Shaping a Minibinder to an Archaeal UPF0033 Protein

The starting design is an 88-residue minibinder that lays its second and third helices against the target, a UPF0033 domain-containing protein from Archaea. All structures and changes in binding described here are computed, not measured.

Target sequence: MSDTYKLECFGLVCPMPVAKTKKELQKMNSGDILIVKGDFGEAAENIKRYVEKHGGEIVKHKVEGDNYYLKIKKL

Starting binder sequence: DNVRKIKLPGAIIFAFPDGFVLVIRSKNEEFLRRKLKELIRIARKIARVRSPRKMRKIRQIQNFLKNNPDLDDEILEVAINTLKRILQ

The binder's helices meet over a target loop running from Gly11 to Pro15 and the helix that follows it. Binder residues Lys57, Gln60, Ile61 and Phe64 approach from helix 2, and Ile75, Val78, Ala79 and Thr82 from helix 3. The binder's Asp72, Glu74 and Arg85 pair with the target's Lys22, Lys53 and Glu42, respectively. Each round alters the best design so far and is compared with it.

The first round is Ile61Leu. Assuming the binder acquires this mutation, the complex is predicted to be far less stable. Ile61, on helix 2, rests against the target's Val13 and Pro15, whereas the leucine variant cannot be placed on the target with confidence. Leucine is the same size but branches farther from the backbone, so shape may matter here as well as hydrophobicity.

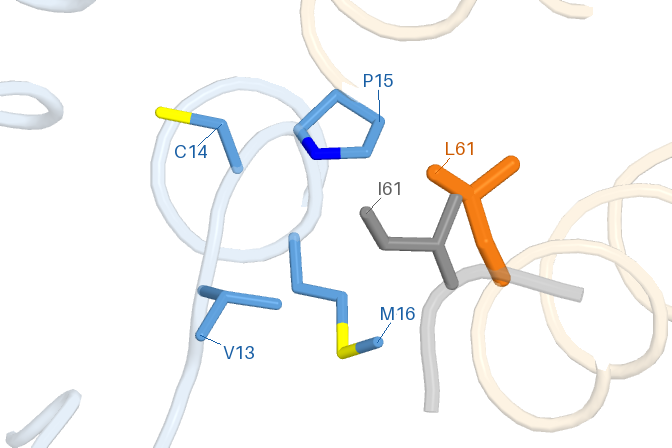
Ile61Leu beside target Val13, Cys14, Pro15 and Met16, with the old side chain gray, the new one orange and target residues blue. Here and below, any dashes link polar atoms that lie close in one sampled model; the text counts only contacts that most of the models share.

In round two, Ile75Asn greatly reduces predicted binding. Ile75, on helix 3, lies against the target's Pro15, Ala19 and Tyr50, and asparagine retains only Pro15. The binder shifts: its Arg53 forms a salt bridge with target Asp66, its Lys57 moves from Val13 to Phe40 and Glu42, and its Gln60 loses its hydrogen bonds to the loop. A polar amide is probably a poor filler for this nonpolar patch.

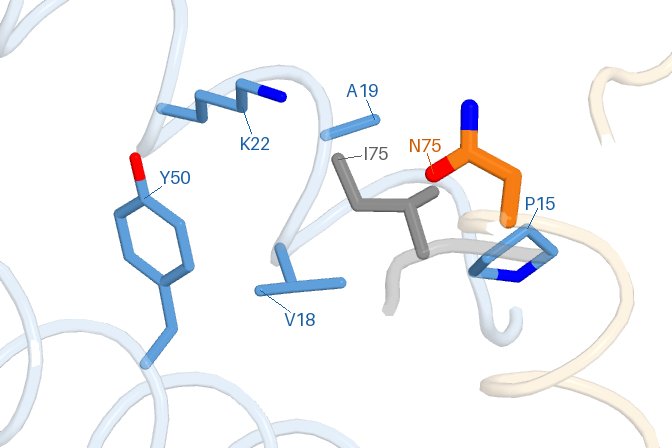
Ile75Asn with target Pro15, Val18, Ala19, Lys22 and Tyr50.

Round three's variant, Val78Tyr, has lower predicted affinity than the best design so far. Val78, on helix 3, touches the target's Cys14, Pro15 and Asn46. Tyrosine reaches Val18 but gives up Cys14, and the binder's Thr82 parts from target Phe40. The ring may be too bulky to let the helix settle.

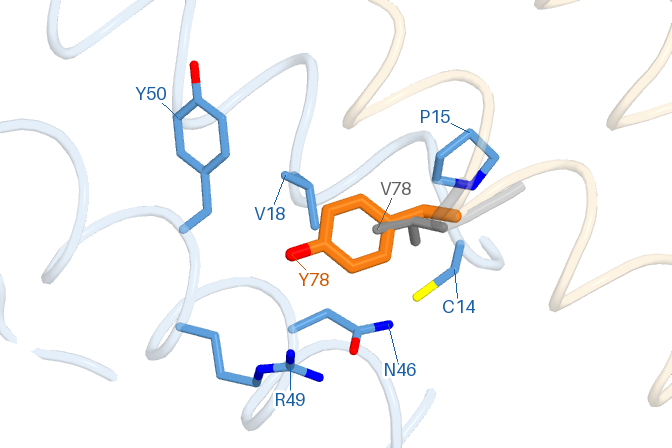
Val78Tyr with target Cys14, Pro15, Val18, Asn46 and Tyr50.

With Lys57Arg, in round four, the modelled complex is much less stable. Lys57, on helix 2, leans on target Val13, presumably through its hydrocarbon stem, while arginine finds no lasting partner. Binder Gln60 also loses its hydrogen bond to Val13, and Thr82 its contact with Phe40. Keeping the positive charge is evidently not enough.

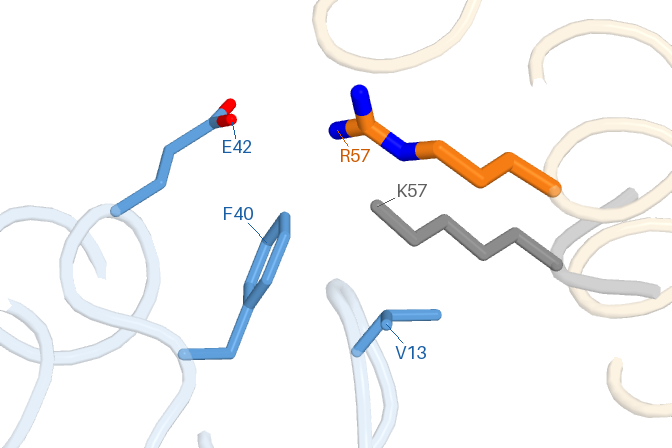
Lys57Arg with target Val13, Phe40 and Glu42.

In round five, Glu74Leu sharply reduces predicted binding. Glu74, on helix 3, lies against the target's Tyr50, forms a salt bridge with Lys53 and hydrogen-bonds to His54. The leucine variant yields no reliable model of the complex. Leucine could in principle cover a tyrosine ring, but it can supply neither polar interaction.

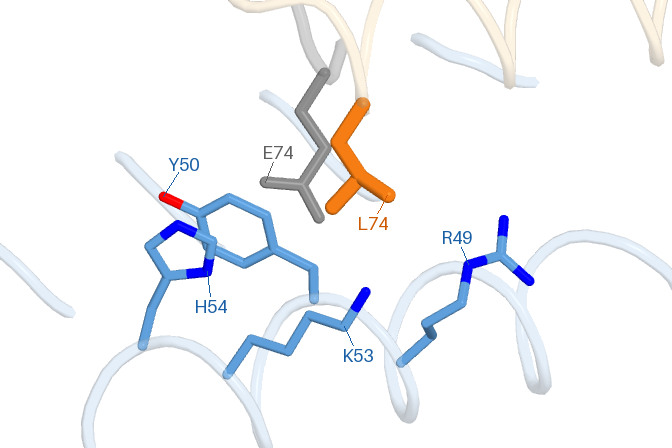
Glu74Leu with target Arg49, Tyr50, Lys53 and His54.

Round six's variant, Glu74Arg, also has far lower predicted affinity, and its placement is again uncertain. It puts a positive charge where glutamate paired with target Lys53. Repulsion may contribute, but since neutral leucine also fares badly, losing the carboxylate is the simpler shared explanation.

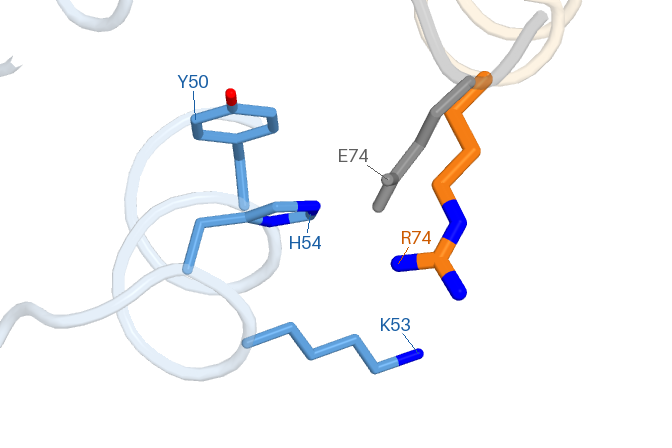
Glu74Arg with target Tyr50, Lys53 and His54.

If the binder acquires Gln60Gly+Phe64Leu, as in round seven, the complex is expected to be far less stable. On helix 2, Gln60 hydrogen-bonds to the backbone of target Gly11 and Val13 and touches Met16, while Phe64 covers Pro15, Met16 and Ala19. The variant has no dependable bound position. Glycine removes the amide and tends to loosen helices, and leucine offers less surface than phenylalanine, but their effects cannot be separated.

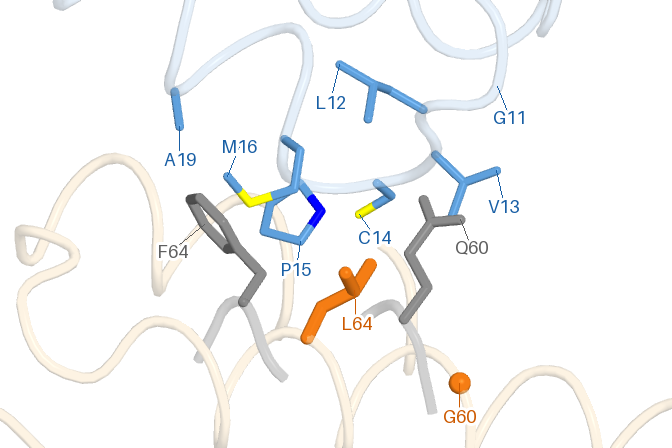
Gln60Gly+Phe64Leu with the target's Gly11 to Met16 segment and Ala19.

In round eight, Gln60Glu strongly reduces predicted binding. Glutamate holds none of glutamine's contacts. The binder's Lys57 and Ile61 both leave target Val13, and its Ile75 trades Pro15 for Val18. Glutamate has nearly the shape of glutamine but cannot donate a hydrogen bond when charged, which suggests that the loop backbone needs a donor. All mutations up to here are set aside.

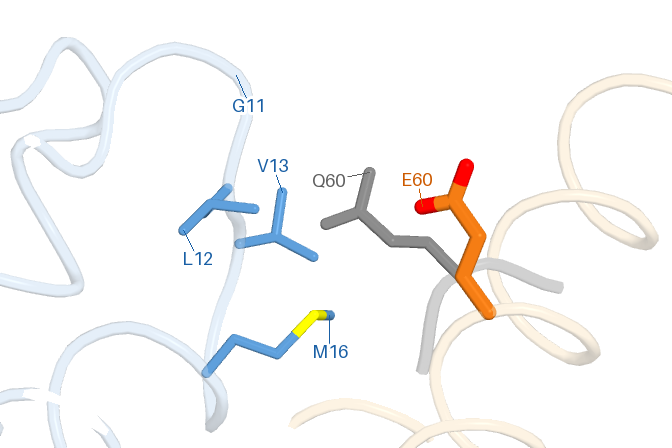
Gln60Glu with target Gly11, Leu12, Val13 and Met16.

Round nine's variant, Gln62Met, has higher predicted affinity and is carried forward. Position 62 is on helix 2, and neither side chain there makes sustained contact with the target. Nearby, binder Gln60 gains a contact with target Leu12. Methionine may adjust how the helix sits, although any such effect is indirect.

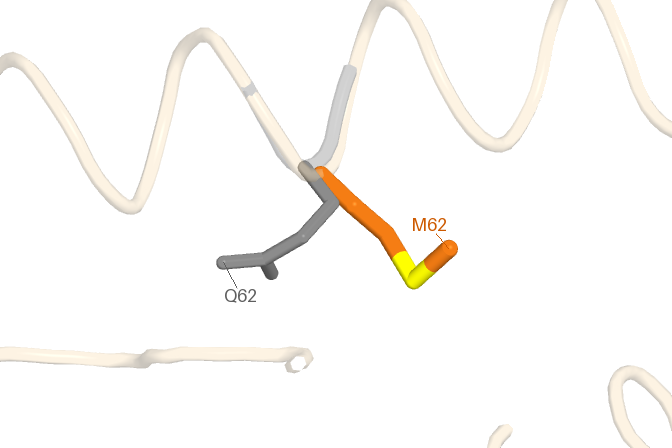
Gln62Met, with no target residue near enough to draw.

Given Val78Ile in round ten, the complex is predicted to be more stable, and this mutation is also kept. Isoleucine preserves valine's contacts with target Cys14, Pro15 and Asn46 and adds Val18. Tyrosine also reached Val18, but at the expense of Cys14. One extra carbon on the same branched frame appears to fill the space without displacing anything.

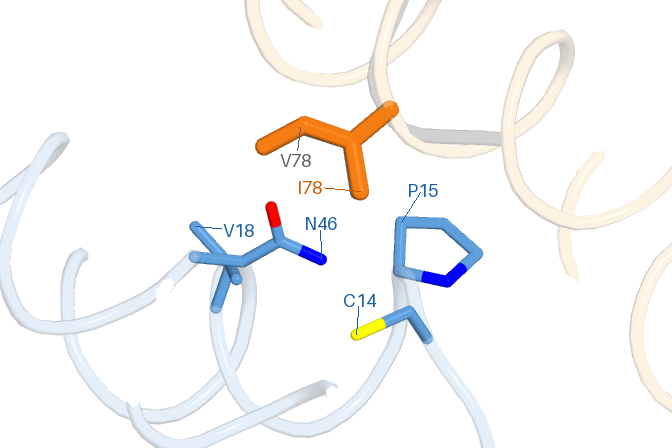
Val78Ile with target Cys14, Pro15, Val18 and Asn46.

In round eleven, Lys5Val+Leu83Met boosts predicted binding, and both mutations join the best design so far. Position 5 lies on the binder's first strand and position 83 on helix 3. Neither engages the target steadily before or after, so the contacts do not explain the gain, and neither mutation can be credited alone.

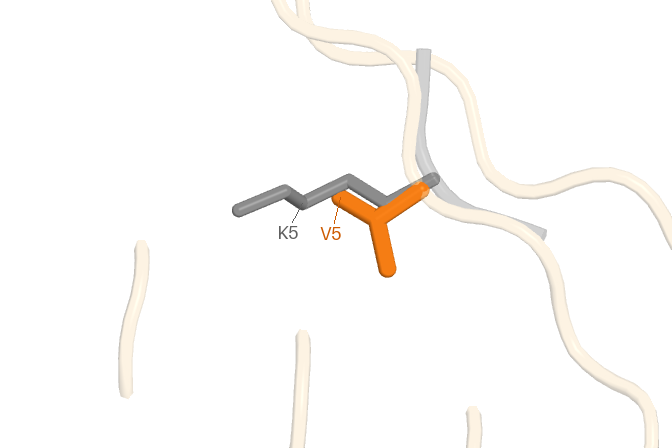
Lys5Val, with no target residue near enough to draw.

Round twelve's variant, Gln60Thr, has much lower predicted affinity. Threonine still touches target Met16 but loses Leu12 and the hydrogen bonds to Gly11 and Val13, and binder Lys57 slips off Val13. Its hydroxyl can donate a hydrogen bond but probably falls short of the loop, so reach seems to matter too.

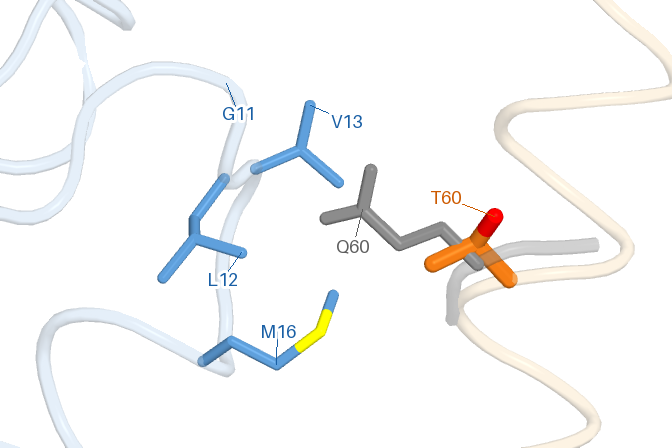
Gln60Thr with target Gly11, Leu12, Val13 and Met16.

Should the binder acquire Ala79Val, as in round thirteen, the computed complex becomes far less stable. Both side chains touch target Pro15 from helix 3, but with valine the binder's Ile61 loses Pro15 and its Gln60 loses Leu12. The added bulk probably wedges helix 2 away from the loop.

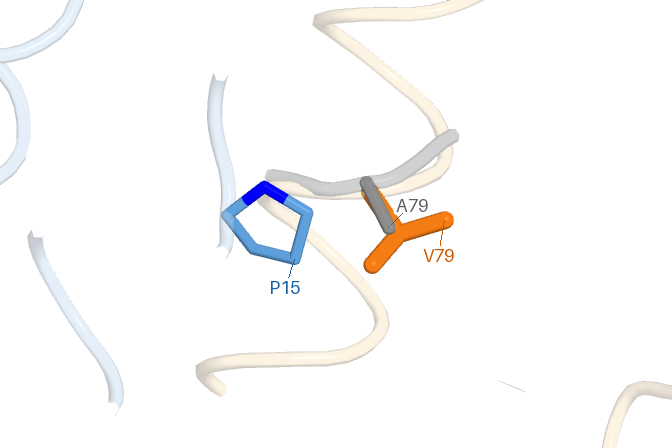
Ala79Val with target Pro15.

In round fourteen, Ile78Phe reduces predicted binding. Phenylalanine keeps target Val18 and Asn46 and gains Tyr50, but abandons Cys14 and Pro15. Like tyrosine earlier, it loses touch with Cys14, which points to the ring rather than the hydroxyl as the common difficulty.

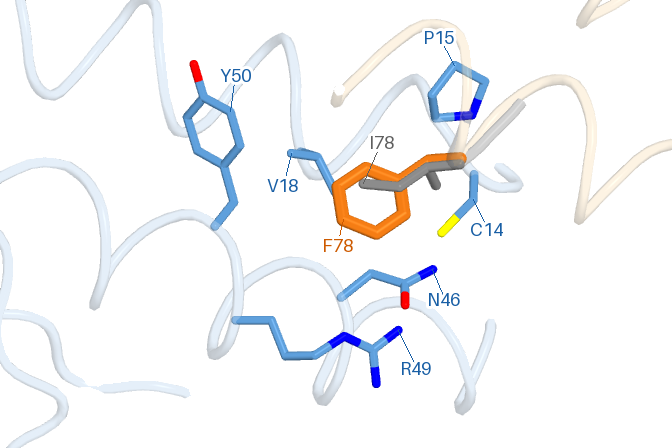
Ile78Phe with target Cys14, Pro15, Val18, Asn46 and Tyr50.

Round fifteen's variant, Gln60His+Glu74Gln, has far lower predicted affinity. Histidine retains only target Met16, losing Leu12 and the backbone hydrogen bonds. Glutamine at 74 stays against Tyr50 but no longer bonds to Lys53 or His54. Both losses fit earlier rounds, though the share of each is unknown.

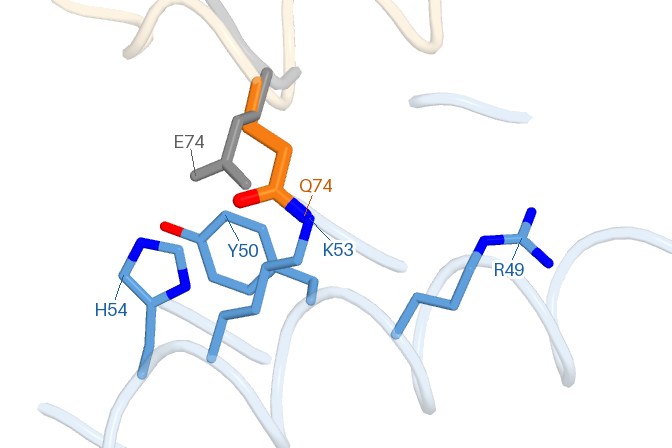
Glu74Gln with target Arg49, Tyr50, Lys53 and His54.

With Gln60Ala+Ile61Val, in round sixteen, the complex is expected to be much less stable. Alanine cannot hydrogen-bond through its side chain and only grazes target Met16, while valine merely brushes Val13, Cys14 and Pro15. Shortening both residues probably leaves helix 2 little grip on the loop, but this round does not isolate either mutation.

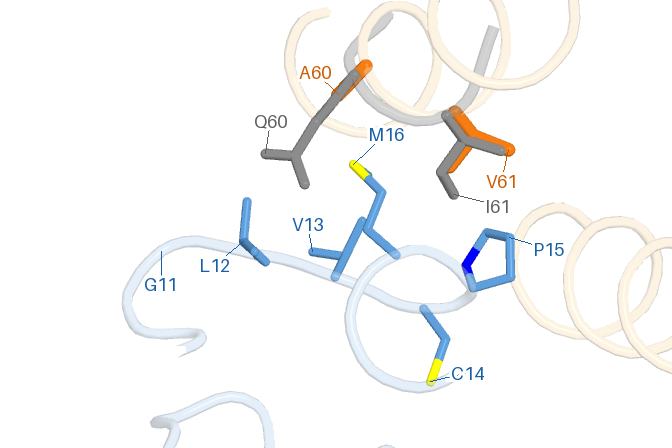
Gln60Ala+Ile61Val with the target's Gly11 to Met16 segment.

The best design overall carries Lys5Val+Gln62Met+Val78Ile+Leu83Met. It is predicted to bind far better than the starting design, and its interface is modelled with confidence.

Final binder sequence: DNVRVIKLPGAIIFAFPDGFVLVIRSKNEEFLRRKLKELIRIARKIARVRSPRKMRKIRQIMNFLKNNPDLDDEILEIAINTMKRILQ

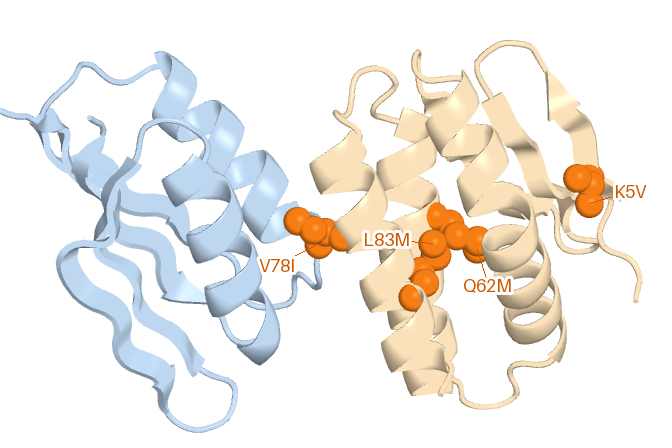
The whole final complex, with the target pale blue, the binder pale orange and side chains that differ from the start as orange spheres.

For this target, the predictions favor a closely fitted nonpolar surface around its Pro15. On the binder, that means isoleucine at 61 and 75, a small alanine at 79, and isoleucine at 78 to reach target Val18 while holding Cys14. Phe64 completes this surface, though it is never changed alone. Around it, the predictions favor Gln60, whose long, neutral amide reaches the backbone of target Gly11 and Val13, Lys57 lying against Val13, and an acidic Glu74 facing Lys53 and His54. Binder Asp72, Thr82 and Arg85 also contact the target but are untested.

The predictions disfavor aromatic rings at binder position 78, extra bulk at 79, a polar residue at 75, and loss of the amide at 60 or the acid at 74. Even the conservative-looking Ile61Leu and Lys57Arg are best avoided. The modelled gains come from a small extension of one existing contact and from mutations outside the contact surface.